# Designing a minibinder for a Streptomyces polyketide cyclase family protein

The target was a Streptomyces protein of the polyketide cyclase / dehydrase and lipid transport family.

Target sequence: MPTLEEQIDITAPGDVVWNHLHQVEDYPQFVGGVRDARREGTSGVHVDVETAAGRAFGLDAATDDLRPNRTMTWRTTETPHLSGSVSLLPIDATHTRMQLRMEYDPAEAHDAFGGPRGFAQSSAIERTVRADLHQFKDLVERTHPLT

Starting binder sequence: SGSDYFGTRRVSEPFVDENGDILFYLNIDFYFDENDPDDEELTDEDLADVFRLILFIQPLFVNQ

Predicted structure:
Amino acid sequence: MPTLEEQIDITAPGDVVWNHLHQVEDYPQFVGGVRDARREGTSGVHVDVETAAGRAFGLDAATDDLRPNRTMTWRTTETPHLSGSVSLLPIDATHTRMQLRMEYDPAEAHDAFGGPRGFAQSSAIERTVRADLHQFKDLVERTHPLT
Amino acid sequence: SGSDYFGTRRVSEPFVDENGDILFYLNIDFYFDENDPDDEELTDEDLADVFRLILFIQPLFVNQ
């Protein structure tokens, strides 16, 4: 199964980085293709996206219970079998390493989400994730400059 | 206005932690141009953008 692993070092304290990840209204500034992002209701999020191919999709997510840690591992229970994690590692008081990891099966993704059987290899996802991480780093660092 | 002609496909999926406890529920609606029969399939780029977004939204369901 393909594994995506990306990381970036951000010149900001860990809690600053974490707080920025929770500012969902900022996602259009760093997640490519996001046109609008907002919280809805008690614990929901709505995101509108225009993909690189020009397709629109809407995403709604919600939870009953927020989790209490800064490392979150997740997976789906059925096809497609996806799993992933996000972690923030404080390197020191002013530097944080953000790490993203995901495992997926392209054939199962096609069966669950639809689309062509020739689903793109992980290198396309890697490039776009890396670009988003750099945009996020730039956002955090210009908002919280240490000098 | 051609932008008013969309069909939809909805994907719904629970995401769980290592213990099998629900972290969040996810619903995705994909919009298709009903007047373009070649626009009935997601592309590889469409799926890549979905996966990328899933990676970034998960912290939103963890307490600050």
């Amino acid at each position: 199964m393909p594994t995506l692993e990306e990381q970036i070092d951000i010149t900001a304290p860990g809690d600053v980085v974490w707080n920025h990840l929770h500012q969902v209204e900022d996602y259009p500034q760093f997640v490519g293709g996001v046109r609008d992002a907002r919280r809805e209701g008690t614990s929901g999020v709505h995101v509108d996206v225009e993909t690189a191919a020009g397709r629109a999709f809407g995403l709604d997510a919600a939870t009953d219970d927020l989790r209490p840690n800064r490392t979150m591992t997740w997976r789906t229970t059925e096809t497609p079998h996806l799993s992933g994690s996000v972690s923030l590692l404080p390197i020191d008081a002013t530097h944080t390493r953000m790490q993203l990891r995901m495992e997926y099966d392209p054939a199962e993704a096609h069966d669950a989400f639809g689309g062509p059987r020739g689903f793109a290899q992980s290198s396309a996802i890697e490039r776009t994730v890396r670009a988003d991480l750099h945009q996020f780093k730039d956002l955090v660092e210009r908002t919280h400059p240490l000098t | 206005s051609g932008s008013d002609y969309f069909g939809t496909r909805r994907v719904s999926e629970p995401f769980v932690d290592e213990n099998g406890d629900i972290l969040f529920y996810l619903n995705i609606d994909f919009y298709f141009d009903e007047n373009d029969p070649d626009d009935e399939e997601l592309t590889d780029e469409d799926l890549a953008d979905v996966f990328r977004l899933i990676l970034f939204i998960q912290p939103l369901f963890v307490n600050q």

All structures and changes in binding described here were predicted by computer, not measured in the lab.

## Trial 1: F61Y

The replacement F61Y, at the end of the binder's helix, gave a predicted gain and became the working design. Phenylalanine had rested against target V45, A61, A62 and T63. Tyrosine gave up V45 and a backbone bond to target R67, but formed hydrogen bonds to the target backbone at S43 and A61. The site probably suited an aromatic ring with a polar tip.

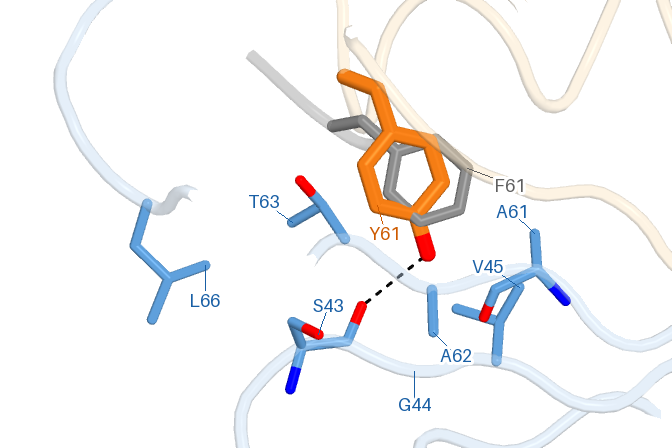
F61Y, with the old side chain in gray, the new one in orange, and target residues including S43, V45 and A61 in blue. Only one of the repeated predictions is pictured each time, with dashes for its possible hydrogen bonds; the discussion ignores those that don't recur across predictions.

## Trial 2: V11T, R52E, P59Q and L60H

Together, V11T, R52E, P59Q and L60H caused a large predicted loss. In the working design, V11 on the first strand touched target F113. Along the helix, R52 formed a salt bridge with target D132, P59 lay against target W18 and L21, and L60 met target V24 and V45.

The variant could not be placed reliably. Reversing the charge beside D132 and making hydrophobic contacts more polar were both plausible causes.

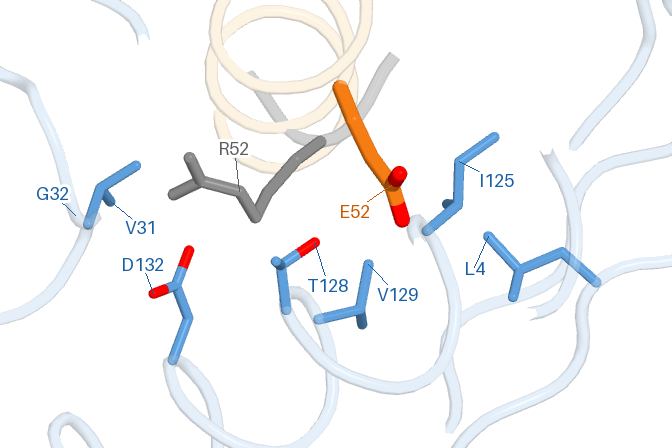
R52E laid onto the earlier design's pose, near target G32, T128, V129 and D132.

## Trial 3: D17L

A large predicted loss followed D17L, in the loop between the binder's strands. Aspartate had touched only target T71, and the leucine variant had no dependable bound arrangement. That modest contact did not explain so large an effect.

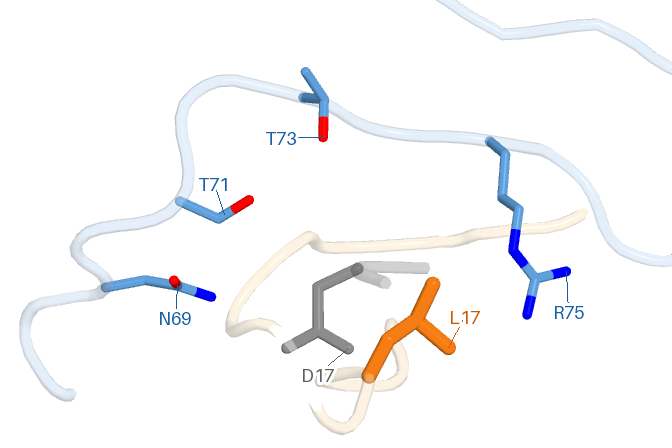
D17L overlaid on the earlier design's pose, with target N69, T71, T73 and R75.

## Trial 4: L23Q

On the binder's second strand, L23Q produced a large predicted loss. Leucine had nestled against target T71 and W74 while its backbone bonded to target T63. The variant's position was uncertain, but glutamine's polar amide was probably a poor substitute for a hydrocarbon beside the tryptophan ring.

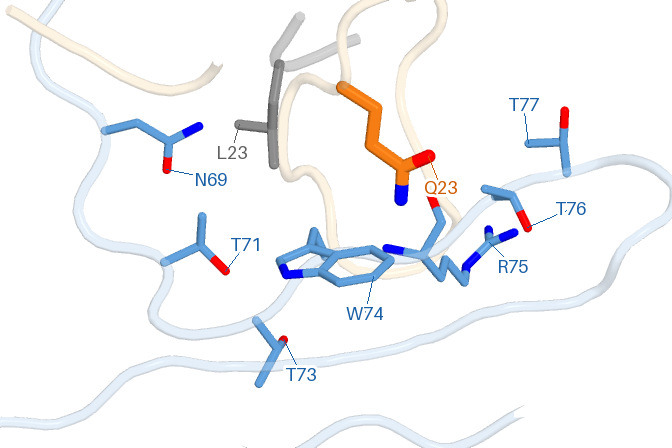
L23Q superimposed on the earlier design's pose, near target T71, T73 and W74.

## Trial 5: L47I and A48L

The helix replacements L47I and A48L brought a predicted gain, and both entered the working design. Binder L47 had contacted target H110 and F113, whereas isoleucine met A109, F113 and F119. Next door, alanine had reached only target I125, and the longer leucine also reached F119 and A124.

Fuller coverage of this hydrophobic patch was a likely benefit, although neither replacement was tested alone. The binder's tail also gained hydrogen bonds to target N69.

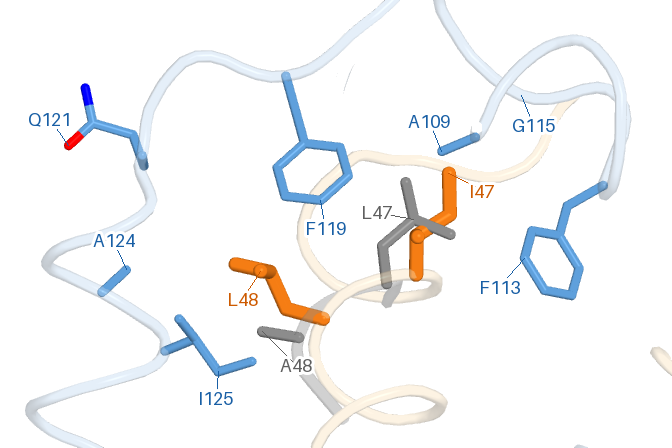
L47I and A48L among target A109, F113, F119, A124 and I125.

## Trial 6: I28R, F32Q, D49L and F56W

Combining I28R, F32Q, D49L and F56W led to a large predicted loss. On the binder's second strand, I28 had leaned on target F57 and L59, and F32 on target R55. Neither polar successor held a steady contact. In the helix, L49 traded aspartate's contacts with target T51 and A52 for G33 and V49, while W56 reached more of the target's hydrophobic residues than phenylalanine had.

The binder shifted, and its first strand lost contacts with target W74 and T76. Removing hydrophobic strand residues may have been responsible, but the individual effects could not be separated.

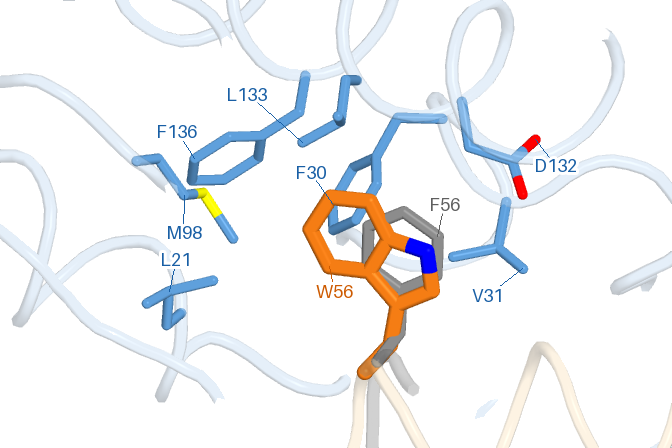
F56W with target L21, F30, V31, M98, L133 and F136.

## Trial 7: Y25T

Y25T left predicted binding essentially unchanged, so the working design kept its tyrosine. Both versions of this second-strand residue made a backbone hydrogen bond with target A62. Such pairing needs no aromatic ring, which may explain why threonine was tolerated.

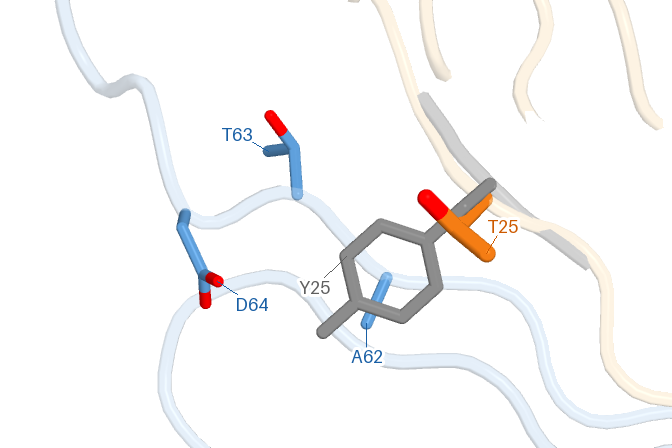
Y25T beside target A62, T63 and D64.

## Trial 8: F15I

The first-strand replacement F15I resulted in a predicted loss. Phenylalanine had spanned target W74 and T76, but the smaller isoleucine reached only W74. Farther away, the binder's helix lost some packing against target D132 and L133. The reduced coverage probably mattered in this particular sequence.

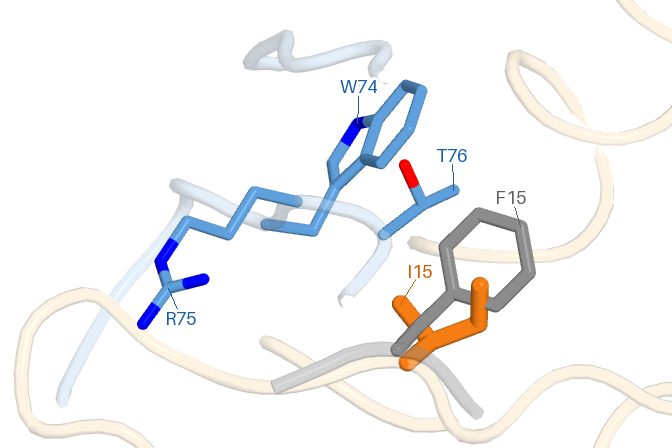
F15I next to target W74, R75 and T76.

## Trial 9: N27F

With N27F, on the second strand, came a large predicted loss. Asparagine had paired with target D60 through its backbone, and the variant could not be positioned with confidence. Phenylalanine can make the same backbone bond, so that contact offered no explanation. A bulky, oily ring may have been unsuitable beside an acidic residue.

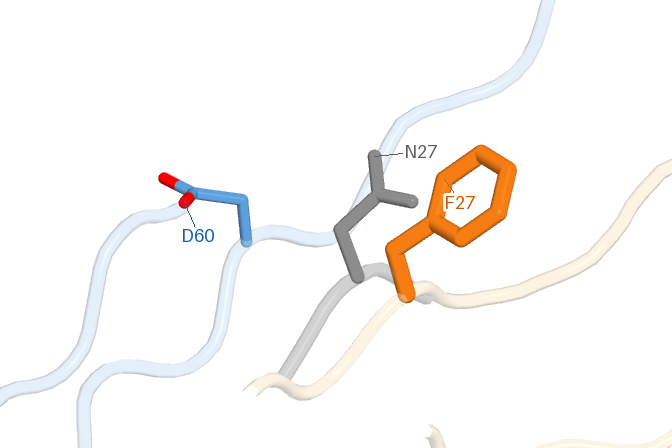
N27F laid onto the earlier design's pose, beside target D60.

## Trial 10: E13L, F15I, F56W and Q58S

The set E13L, F15I, F56W and Q58S yielded a predicted gain, and all four passed into the working design. In the helix, W56 kept phenylalanine's contacts with target F30, V31, D132 and L133 and added L21, M98, L100 and F136. It also formed a hydrogen bond to D132. Tryptophan's broad ring and NH group appeared to suit a hydrophobic pocket containing an acidic partner.

Binder S58 retained glutamine's hydrogen bond to target W74 but let go of S85 and V86. On the first strand, position 13 moved from target T76 to P80, and I15 again touched only W74. Both F15I and F56W had featured in earlier predicted losses, so context mattered, and the credit belonged to the combination.

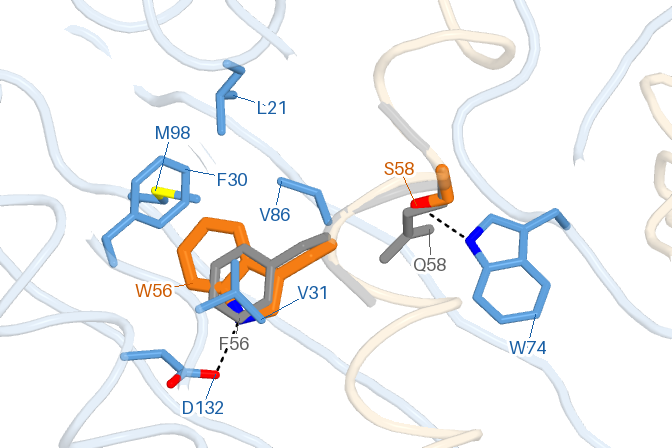
F56W and Q58S with target L21, F30, W74, V86, M98 and D132.

## Trial 11: D46E

Lengthening a helix side chain through D46E gave a predicted loss. Aspartate had made a hydrogen bond to target T51 and a salt bridge with target R55. Glutamate kept the bridge and touched target F57, but the hydrogen bond disappeared, as did one from binder Y31 to target R55. With the charge unchanged, reach seemed to be what mattered.

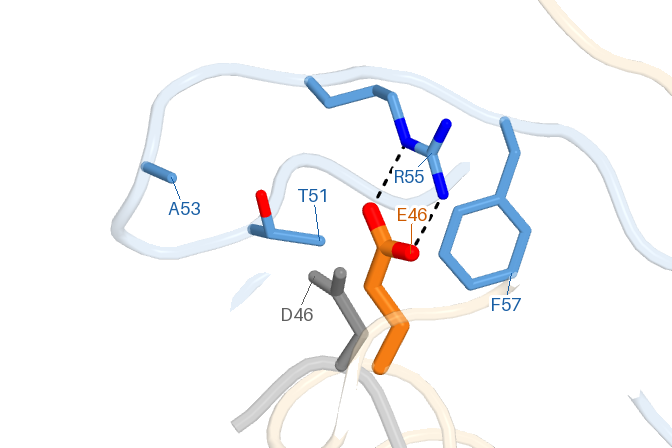
D46E near target T51, A53, R55 and F57.

## Trial 12: L13R and I54M

Pairing L13R with I54M produced a predicted loss. On the first strand, arginine exchanged leucine's contact with target P80 for a salt bridge to E78 and a hydrogen bond to the backbone of T79. In the helix, methionine touched target W74 and L82, just as isoleucine had.

These contacts did not clearly explain the outcome. Both new side chains were more flexible, and the cost of holding them still may have outweighed the added bonds.

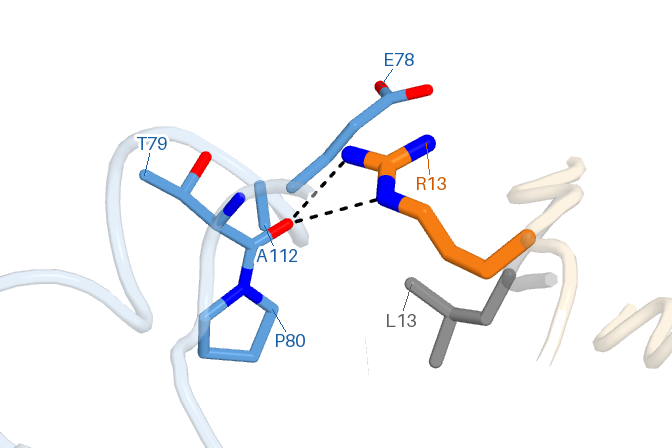
L13R alongside target E78, T79 and P80.

## Trial 13: L23H, W56L, S58V and L60T

For L23H, W56L, S58V and L60T, the result was a large predicted loss. On the second strand, H23 only grazed target T63, abandoning leucine's contacts with N69, T71 and W74. In the helix, L56 touched target Y27 and V31 but vacated most of the tryptophan's pocket. Binder V58 could not make serine's hydrogen bond to target W74, and binder T60 kept target H22 while losing V24 and V45.

Reduced hydrophobic packing was a likely cause, though no replacement could be singled out.

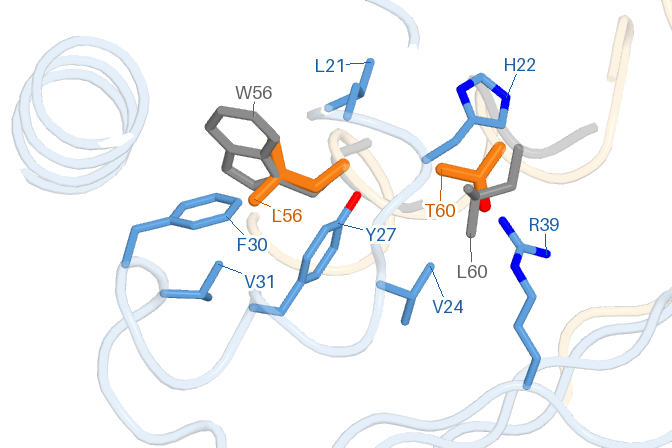
W56L and L60T with target L21, H22, V24, Y27, F30 and V31.

## Trial 14: I57R

The helix replacement I57R brought a large predicted loss. Isoleucine had sat against target L59, whereas arginine lay against target V45 and gained no salt bridge. Binder I28 also lost touch with target F57. Placing an unpaired charge among hydrophobic side chains was probably costly.

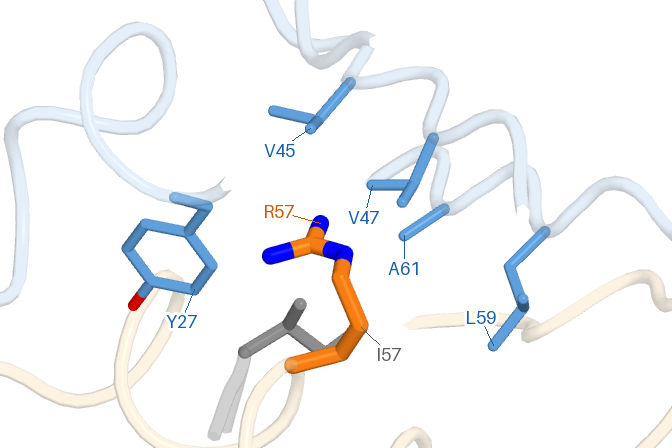
I57R among target Y27, V45, V47 and L59.

## Trial 15: L26I, D29E, L42A and R52K

A predicted loss accompanied L26I, D29E, L42A and R52K. On the second strand, I26 still met target L59 and A61, and E29 kept its backbone bond to target G58 while escaping the nearby negative charge of D60. In the binder's loop, A42 retained target F113 but lost R55.

In the helix, lysine preserved arginine's salt bridge to target D132 but not its packing against T128 and V129. Thinner packing at binder positions 42 and 52 may have contributed, although neither was isolated.

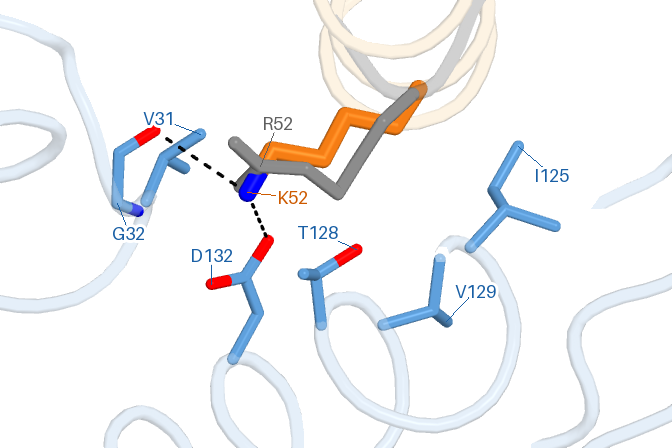
R52K near target G32, T128, V129 and D132.

## Trial 16: L26A and L53V

L26A and L53V together made no clear difference to predicted binding and were not carried forward. On the second strand, alanine only brushed the target, where leucine had rested on target L59 and A61. In the helix, valine kept target V47 but lost F57 and L59. New contacts elsewhere, including binder I47 with target F119, may have compensated.

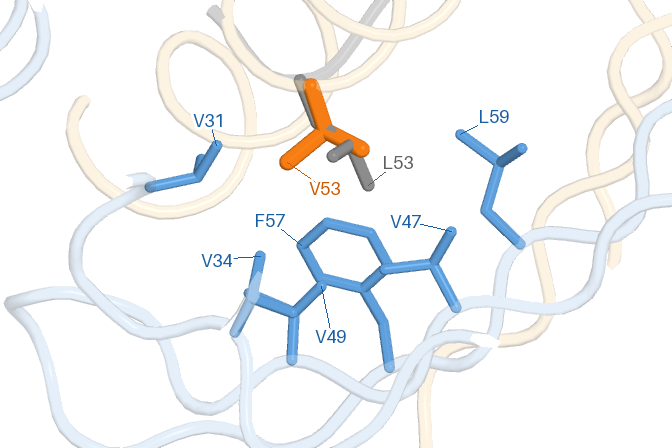
L53V with target V47, V49, F57 and L59.

## Trial 17: N27D and V50A

Predicted binding held about level with N27D and V50A, leaving the working design as it was. Binder D27 maintained the strand's backbone bond to target D60 despite their like charges. Alongside N27F, this suggested a preference for a small polar residue. In the helix, alanine loosened valine's contact with target F57, perhaps offset by binder L53 reaching target V31 and V49.

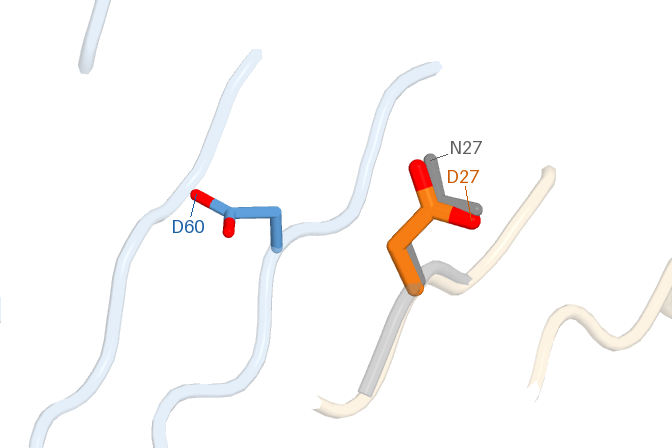
N27D beside target D60.

## The final design

The best design was the one from trial 10, a large predicted gain over the start with a confidently modelled interface. It carried E13L, F15I, L47I, A48L, F56W, Q58S and F61Y.

Final binder sequence: SGSDYFGTRRVSLPIVDENGDILFYLNIDFYFDENDPDDEELTDEDILDVFRLILWISPLYVNQ

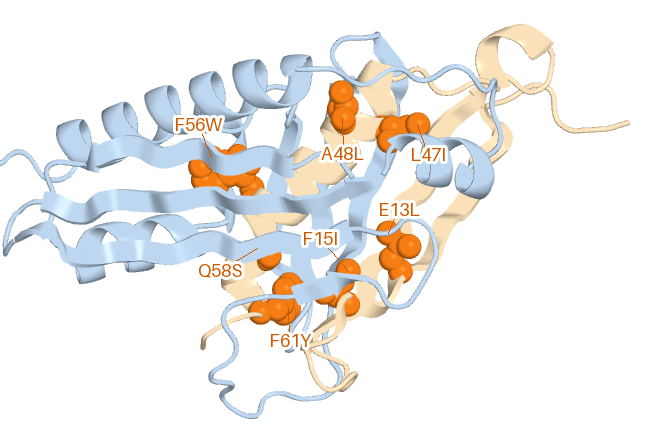
The whole final complex, with the target in pale blue, the binder in pale orange, and side chains that differ from the start as orange spheres.

## What this target wants from a binder

The predictions favored a binder strand paired with the target backbone from A56 to A62, beside a helix rich in hydrophobic contacts. The preferred helix had tryptophan at 56 in the pocket around target F30 and L133, with isoleucine at 47 and leucine at 48 near target F113 and I125, although these all arrived in combinations. Single replacements supported tyrosine at binder position 61, leucine at 23 against target W74, and isoleucine at 57 against target L59.

For polar contacts, the predictions favored shape as well as charge. Binder position 46 preferred the short aspartate near target T51 and R55, and position 17 preferred aspartate to leucine. Less directly, the trials supported arginine at binder position 52, which combined packing with a salt bridge to target D132.

Binder positions 25, 26, 50 and 53 tolerated smaller side chains in the variants tried. The predictions argued against a bulky ring at 27, polar or charged replacements at 23 and 57, and stripping hydrophobic contacts from 23, 56 and 60 together.